# Changes to a minibinder against ribosomal protein mL49

The target was large ribosomal subunit protein mL49 from Mycenaceae.

Target sequence: MALRTIASTSARHYFVPRNIRHHLPVYTDFRSGGAQCFIVLKSIQGNVPALAKDLSDTLFDPTHPAAARMRVEHHSNRLVIKGARPDWKDRVVDWLRERGF

Starting binder sequence: QTYTKAQVRRIVENAGLSDEIKAVIEASFRQAERNARELGGKSTFQIDIERKPGSIIVRLAQNLIYRDKNGKEVQVFYPFTLEFIFEN

Structure prediction before any mutation:
Amino acid sequence: MALRTIASTSARHYFVPRNIRHHLPVYTDFRSGGAQCFIVLKSIQGNVPALAKDLSDTLFDPTHPAAARMRVEHHSNRLVIKGARPDWKDRVVDWLRERGF
Amino acid sequence: QTYTKAQVRRIVENAGLSDEIKAVIEASFRQAERNARELGGKSTFQIDIERKPGSIIVRLAQNLIYRDKNGKEVQVFYPFTLEFIFEN
């Protein structure tokens, strides 16, 4: 049996606290009777605009069609990804996990 | 759910982790203490322990609040993500 440590990512000026059930606060929100899908991040602390920019820049490769479709907006301690599909929820969760949340 | 340093240390102690793993995590707590001391700030912590086939991922995170030179409150996040791989 071998034990290996993997280095964590760099410091950031935003924080996404897990909820009381220890899950990241990432949700799907269906609008217009189910015709539109938004991904909502809640409870963000710190520099929310910086998180929004990092998501916009890195959630998808810039050449991926989803990158052109995605629109990231933020209000107060929340962030909304418009033009989304339901499976983007798990992608955002993984994106946060890779950054140490 | 965020925790004090004492609370998150207790979670780690009670998580059923080997002494070897806990010793590696302790180095992260020492660095978190240095971070807080260097900036003169206060920390809260978040932890997630993910058990996978053949590995354990410990995501220990420090959320540090301090005042900068101008007295402005600043937040900084320090991740201490460790993956322990059990090869057979």
């Amino acid at each position: 049996m071998a034990l290996r440590t993997i280095a964590s990512t760099s410091a950031r000026h935003y924080f996404v606290p897990r909820n009381i059930r220890h899950h990241l606060p990432v949700y799907t929100d269906f609008r217009s009777g189910g015709a539109q899908c938004f991904i909502v991040l809640k409870s963000i602390q710190g520099n929310v605009p910086a998180l929004a920019k990092d998501l916009s820049d890195t959630l998808f490769d810039p050449t991926h069609p989803a990158a052109a479709r995605m629109r990231v907006e933020h209000h107060s301690n929340r962030l909304v990804i418009k033009g989304a599909r339901p499976d983007w929820k798990d992608r955002v969760v993984d994106w946060l996990r890779e950054r140490g949340f | 759910q965020t925790y004090t340093k004492a609370q998150v240390r207790r979670i780690v102690e009670n998580a059923g982790l080997s002494d070897e793993i806990k010793a590696v995590i302790e180095a992260s707590f020492r660095q978190a203490e240095r971070n807080a001391r260097e900036l003169g700030g206060k920390s809260t912590f978040q932890i997630d322990i993910e058990r996978k086939p053949g590995s354990i991922i410990v995501r220990l995170a420090q959320n540090l609040i301090y005042r900068d030179k101008n007295g402005k409150e600043v937040q900084v996040f320090y991740p201490f993500t460790l993956e322990f791989i059990f090869e057979n």

Every structure and binding effect described here was predicted by computation rather than measured.

Trial 1. The starting design served as the reference, meaning the best design so far, and received tryptophan in place of Asn63 and proline in place of Val76. Asn63, in strand 2, had touched target Phe15 and hydrogen-bonded to target Gln45; Val76, in strand 3, had contacted target His13. For this variant, the predicted strength of binding shrank sharply. No binding arrangement could be modelled reliably. Tryptophan may have crowded the site, or proline may have distorted the strand.

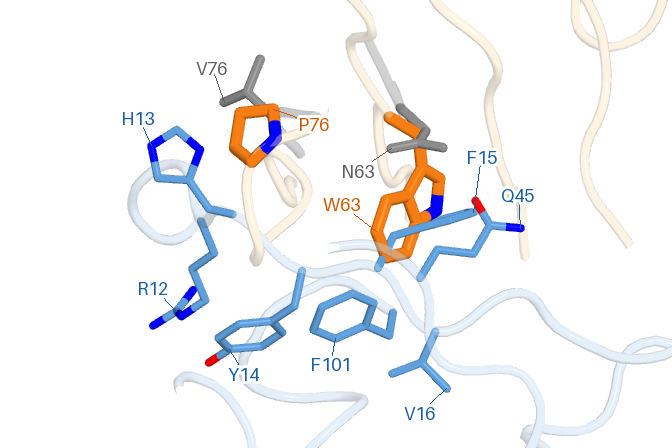
Tryptophan in place of Asn63 and proline in place of Val76, overlaid on the earlier pose near target His13, Phe15 and Gln45, with old side chains gray, new ones orange and target residues blue. Each close-up shows one of several predicted models, with close polar atoms joined by dashes; the text follows the consensus of the predictions, so the two can differ.

Trial 2. The binder received histidine in place of Asp48 and threonine in place of Phe77. Asp48, in strand 1, had formed a salt bridge with target Arg18. Phe77, in strand 3, had rested against target Phe15, Gly100 and Phe101 and shared a backbone hydrogen bond with target Arg12. It seemed that the pair was highly unfavorable to predicted binding. His48 touched Arg18 without the salt bridge, while Thr77 lost Gly100 but bonded to the backbone of target Tyr14. Losing either the charge or the aromatic ring could have been responsible.

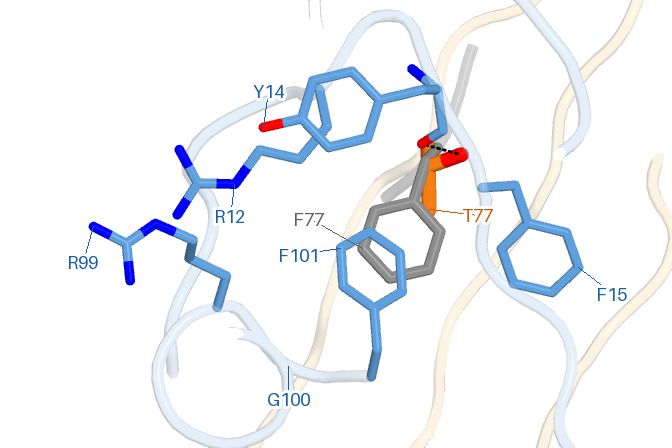
Threonine in place of Phe77, beside target Tyr14, Phe15 and Phe101.

Trial 3. Strand 3 received glutamine in place of Phe77, which had contacted target Phe15, Gly100 and Phe101, and methionine in place of Ile85, which had contacted target Arg4. The predicted interface was likely far worse than that of the reference. No dependable pose emerged. A second polar replacement at position 77 suggested that the target's aromatic patch preferred a nonpolar partner, although neither replacement was tested alone.

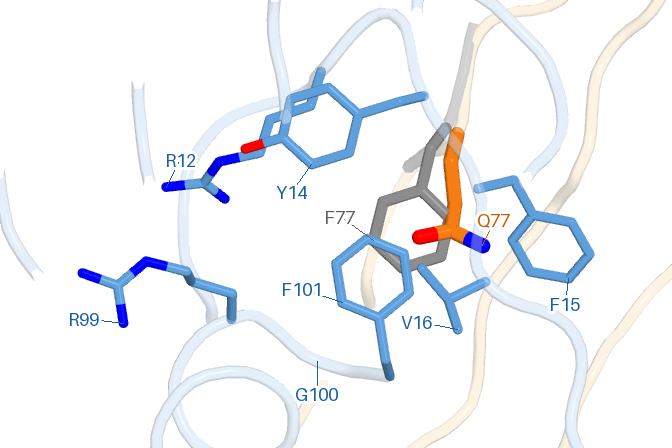
Glutamine in place of Phe77, overlaid on the earlier pose near target Phe15, Gly100 and Phe101.

Trial 4. Helix 1 received leucine in place of Lys5, which had no consistent contact with the target. In the model, this variant probably bound better, and it became the reference. Leu5 also lacked a steady partner. Elsewhere, binder Gln46, Glu50 and Arg59 gained contacts with target Gln45, His22 and Arg18, respectively, while binder Gln1 lost its bond to Arg18 and binder Thr2 left target Phe15. Any benefit was presumably indirect, perhaps through the binder's fold.

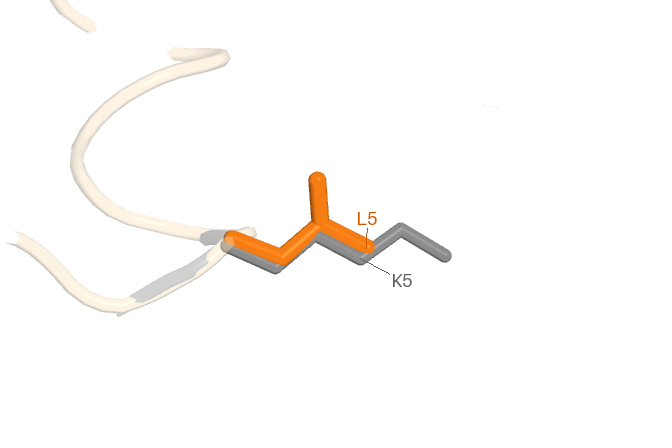
Leucine in place of Lys5, with the old binder overlaid on the new pose and no target residue close enough to draw.

Trial 5. The changes were asparagine in place of Glu20, in helix 2, and leucine in place of Tyr78, in strand 3. Glu20 had touched target Met1, and Tyr78 had covered target Ser10 and Ala11. The pair appeared to impair modelled binding severely. Asn20 only grazed Met1, Leu78 kept only Ala11, and binder Phe84 lost Met1. The smaller side chains probably covered the target's N-terminal strand less well.

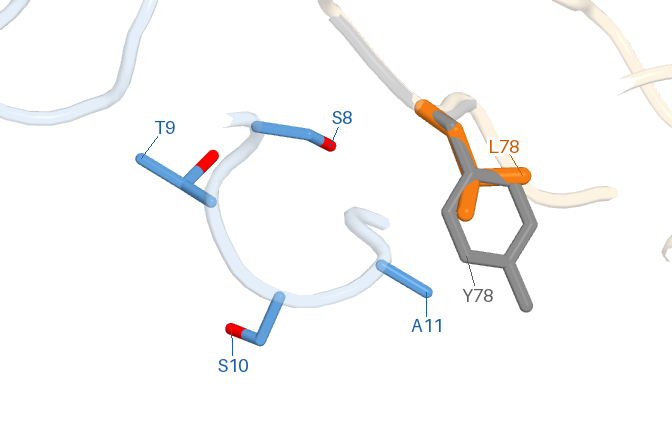
Leucine in place of Tyr78, beside target Ser10 and Ala11.

Trial 6. Strand 1 received threonine in place of Asp48, which in this reference lay against target His22 and hydrogen-bonded to it. This variant was predicted to bind much less tightly than the reference. Thr48 scarcely reached His22, and the hydrogen bond disappeared. A short, neutral, branched side chain apparently could not replace the carboxylate as a partner for the histidine ring.

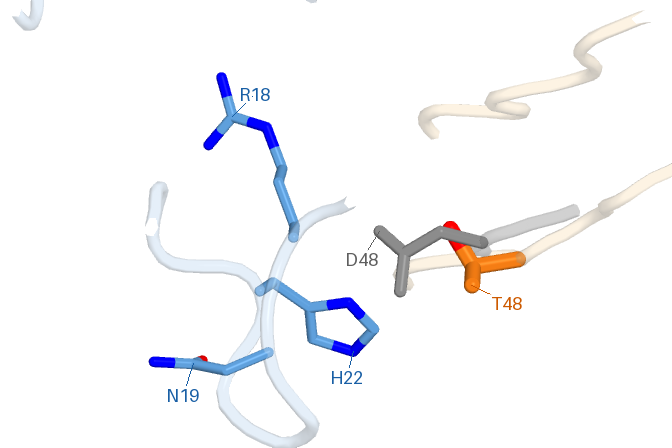
Threonine in place of Asp48, near target Arg18, Asn19 and His22.

Trial 7. The binder received tryptophan in place of Arg59, in strand 2, and tyrosine in place of Phe86, in strand 3. Arg59 had leaned on target Arg18 despite their shared positive charge, and Phe86 had touched target Met1. For this variant, computed binding strength fell steeply. Tyr86 retained Met1, and Trp59 reached target Ile6, Arg18, Arg97, Gly100 and Phe101. However, binder Gln46 lost its bond to target Gln45, and binder Glu50 lost target His22. The bulky indole may have displaced useful neighboring contacts.

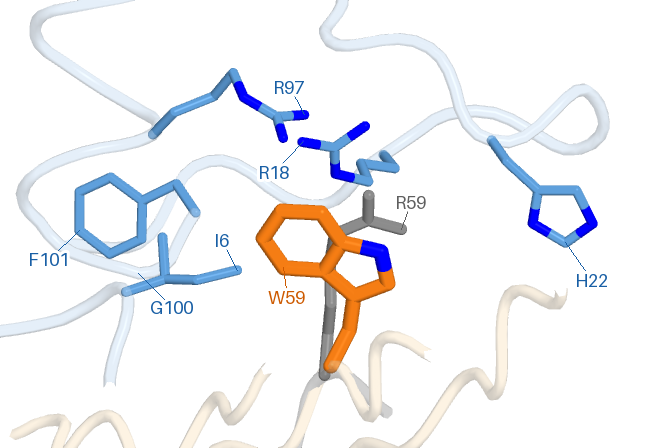
Tryptophan in place of Arg59, among target Ile6, Arg18, Arg97 and Phe101.

Trial 8. The changes were serine in place of Gln46, in strand 1, and histidine in place of Gln75, in strand 3. Gln46 had touched target Phe15 and hydrogen-bonded to target Gln45; Gln75 had only brushed target Arg12, His13 and Gly46. In the reference, these changes seemed strongly unfavorable to predicted binding. His75 gained a backbone hydrogen bond to His13, but Ser46 lost the Gln45 bond and most contact with Phe15. Serine was probably too short, although its effect was not isolated.

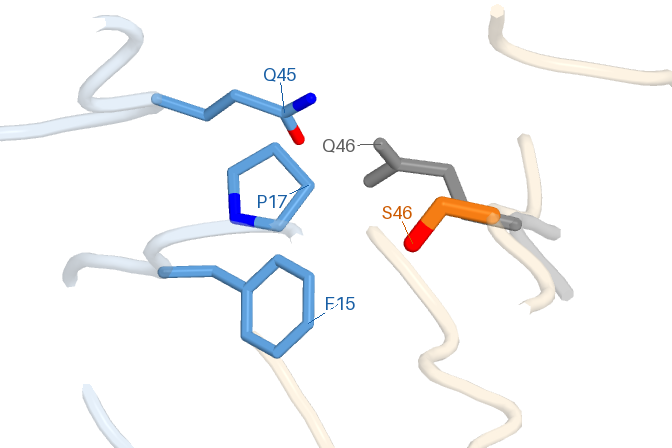
Serine in place of Gln46, near target Phe15, Pro17 and Gln45.

Trial 9. Strand 3 received glutamate in place of Phe80, which had made only slight contact with target Ala7. The modelled interface was likely much poorer than the reference's. The pose shifted, bringing Glu80 against target Ser10. Some contacts formed, but binder Ile21, Val24 and Gln46 lost interactions with target Met1, Leu3 and Gln45, respectively. The phenyl ring may have supported the binder's own packing, a role poorly suited to a charged group.

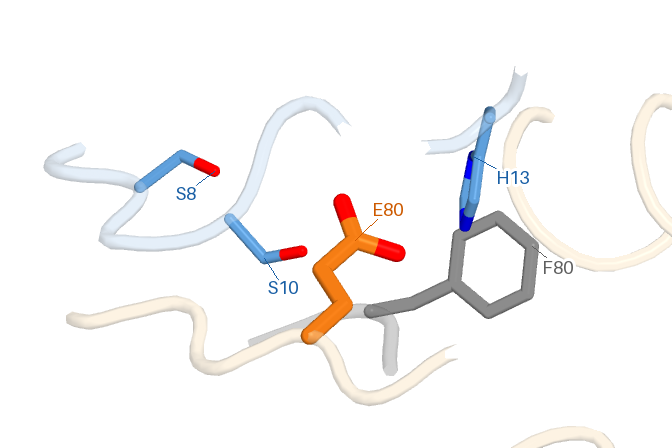
Glutamate in place of Phe80, with the old binder overlaid on the new pose, near target Ser8, Ser10 and His13.

Trial 10. Tryptophan in place of Arg59, the neighbor of target Arg18, was tested alone. By prediction, the variant probably bound far worse. Trp59 again spread across target Ile6, Arg18, Arg97, Gly100 and Phe101, while binder Glu50 lost target His22 and binder Pro79 lost Gly100. Tryptophan alone thus sufficed for a loss like that in trial 7. Its broad contact may have reflected crowding more than a good fit.

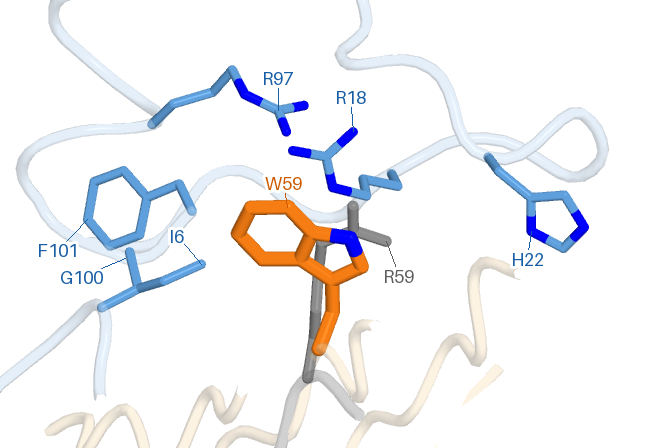
Tryptophan in place of Arg59, with target Arg18, His22, Gly100 and Phe101.

Trial 11. Strand 3 received arginine in place of Ile85, whose backbone had hydrogen-bonded to that of target Ala2. The change appeared to have essentially no effect on predicted binding and was not kept. Arg85 preserved the bond while placing its positive charge near target Arg4. The position probably tolerated this because it engaged the target mainly through its backbone.

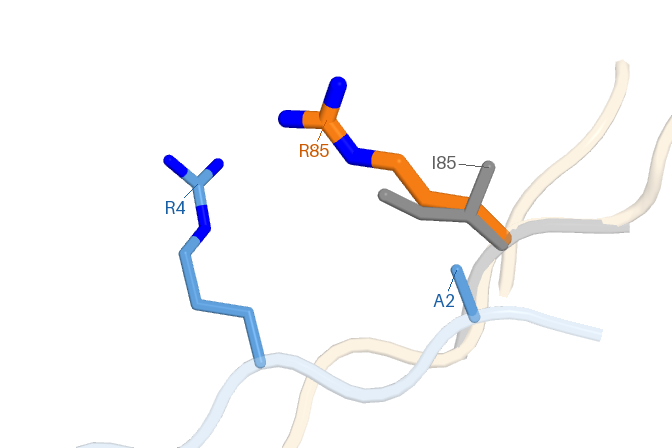
Arginine in place of Ile85, beside target Ala2 and Arg4.

Trial 12. The binder received leucine in place of Glu50, in strand 1, and aspartate in place of Arg59. The old residues had touched target His22 and Arg18, respectively. This variant was expected to bind far less tightly than the reference. Leu50 still touched His22, and Asp59 formed a salt bridge with Arg18, so the contacts did not explain the loss. Histidine may have preferred a polar partner, or Asp59 may have been repelled by binder Asp48.

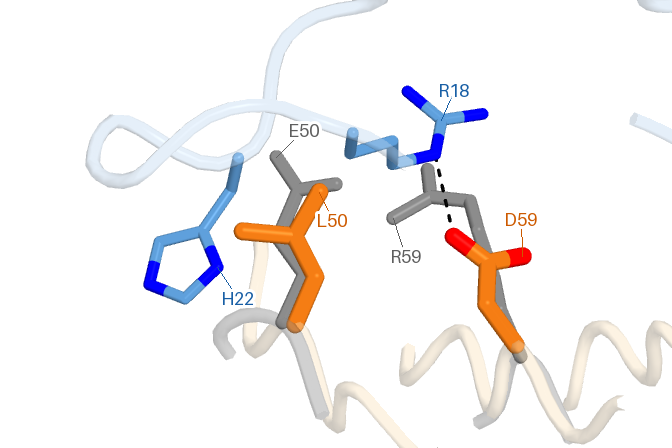
Aspartate in place of Arg59 and leucine in place of Glu50, with target Arg18 and His22.

Trial 13. Strand 2 received glutamine in place of Arg59, removing the positive charge beside target Arg18. For this variant, the predicted strength of binding persisted, and the reference was retained. Gln59 touched target Phe15, Pro17 and Arg18 and hydrogen-bonded to the target backbone at Val16 and Arg18. Binder Glu83 gained a salt bridge with target Arg97, while binder Thr81 lost its backbone bond to target Ile6. Gains and losses may have balanced, with a flexible polar side chain serving as well as arginine.

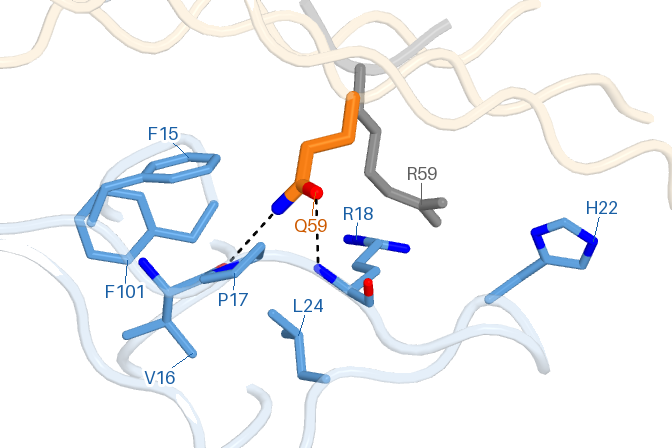
Glutamine in place of Arg59, alongside target Phe15, Val16, Pro17 and Arg18.

Trial 14. The changes were arginine in place of Glu20, which had touched target Met1, and proline in place of Leu82, a strand 3 residue lying against target Leu3 and Thr5. Together they seemed very unfavorable to computed binding. Arg20 kept Met1, but Pro82 merely skimmed Thr5, and binder Thr81 lost its backbone bond to target Ile6. Proline, which lacks an amide hydrogen and restricts the backbone, plausibly disturbed strand pairing, though the charge reversal could also have contributed.

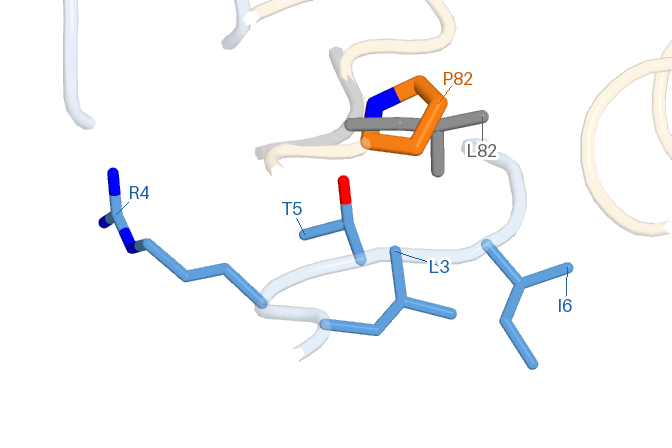
Proline in place of Leu82, opposite target Leu3, Thr5 and Ile6.

Trial 15. Threonine in place of Asp48 was combined with asparagine in place of Thr81, in strand 3. Asp48 had hydrogen-bonded to target His22, and Thr81 to the target backbone at Ile6 and Gly100. The predicted interface was likely far inferior to that of the reference. Asn81 kept both bonds and settled against Ile6, but Thr48 again hardly met His22. Given trial 6, losing the aspartate probably sufficed to explain the result.

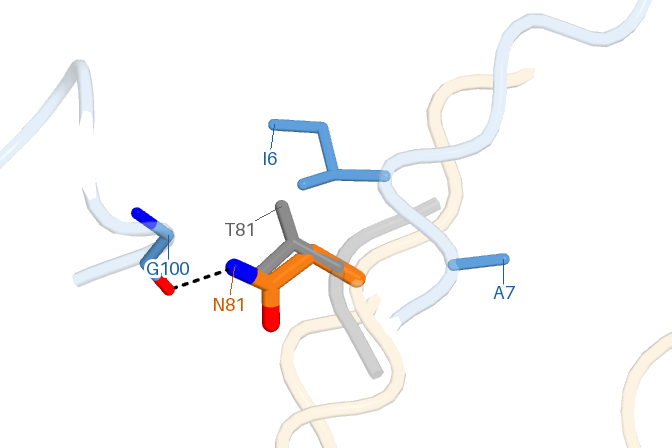
Asparagine in place of Thr81, near target Ile6, Ala7 and Gly100.

Trial 16. The binder received tyrosine in place of Phe45, a strand 1 residue without steady target contact, and leucine in place of Pro79, a strand 3 residue touching target Gly100. In the model, this variant probably bound better, and it became the reference. Tyr45 still had no steady partner, whereas Leu79 formed a backbone hydrogen bond with target Ser10 and nestled against target Phe15 and Phe101. Strand pairing shifted by two residues, so that binder Thr81 bonded to target Ser8 and binder Ile85 to target Arg4. Leucine plausibly helped by supplying both an amide hydrogen and a larger nonpolar side chain, but neither change was tested alone.

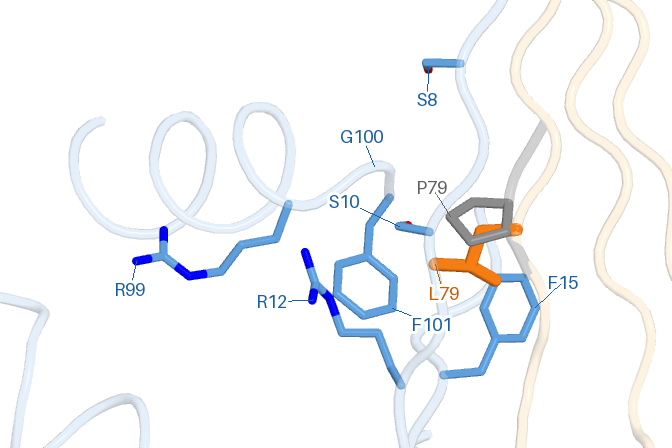
Leucine in place of Pro79, beside target Ser10, Phe15, Gly100 and Phe101.

The best design overall carried leucine in place of Lys5, tyrosine in place of Phe45 and leucine in place of Pro79. It was predicted to bind far better than the starting design, with a confidently modelled interface.

Final binder sequence: QTYTLAQVRRIVENAGLSDEIKAVIEASFRQAERNARELGGKSTYQIDIERKPGSIIVRLAQNLIYRDKNGKEVQVFYLFTLEFIFEN

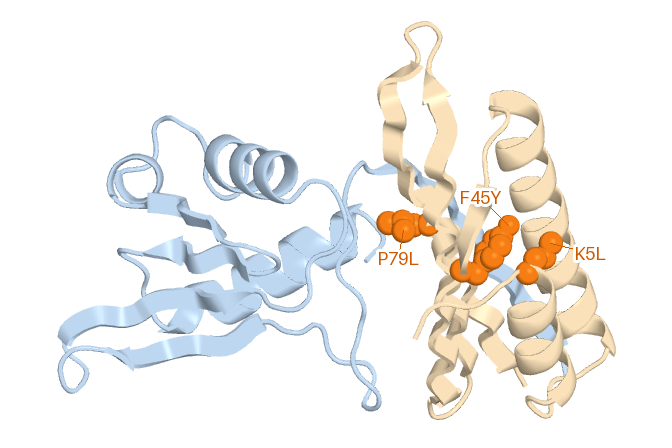
The whole final complex, with the target pale blue, the binder pale orange and side chains that differ from the start as orange spheres.

The predictions favored a regular binder strand, spanning positions 77 to 87, whose alternating residues paired with the target backbone from Arg12 to Ala2. Nonpolar side chains at binder positions 77 and 79 covered the target patch around Phe15 and Phe101, while binder Tyr78, Phe80, Leu82, Phe84 and Phe86 lined the target strand. Polar contacts apparently needed sufficient reach, with glutamine at binder position 46 meeting target Gln45 and acidic residues at 48, and perhaps 50, meeting target His22. Binder position 59 accepted arginine or glutamine, and position 85 tolerated arginine in the earlier pairing. The predictions disfavored threonine at binder position 48, tryptophan at 59 and glutamate at 80. Less certainly, because these came only in paired changes, they also disfavored proline in strand 3, polar residues at 77 and smaller side chains at 46 or 78.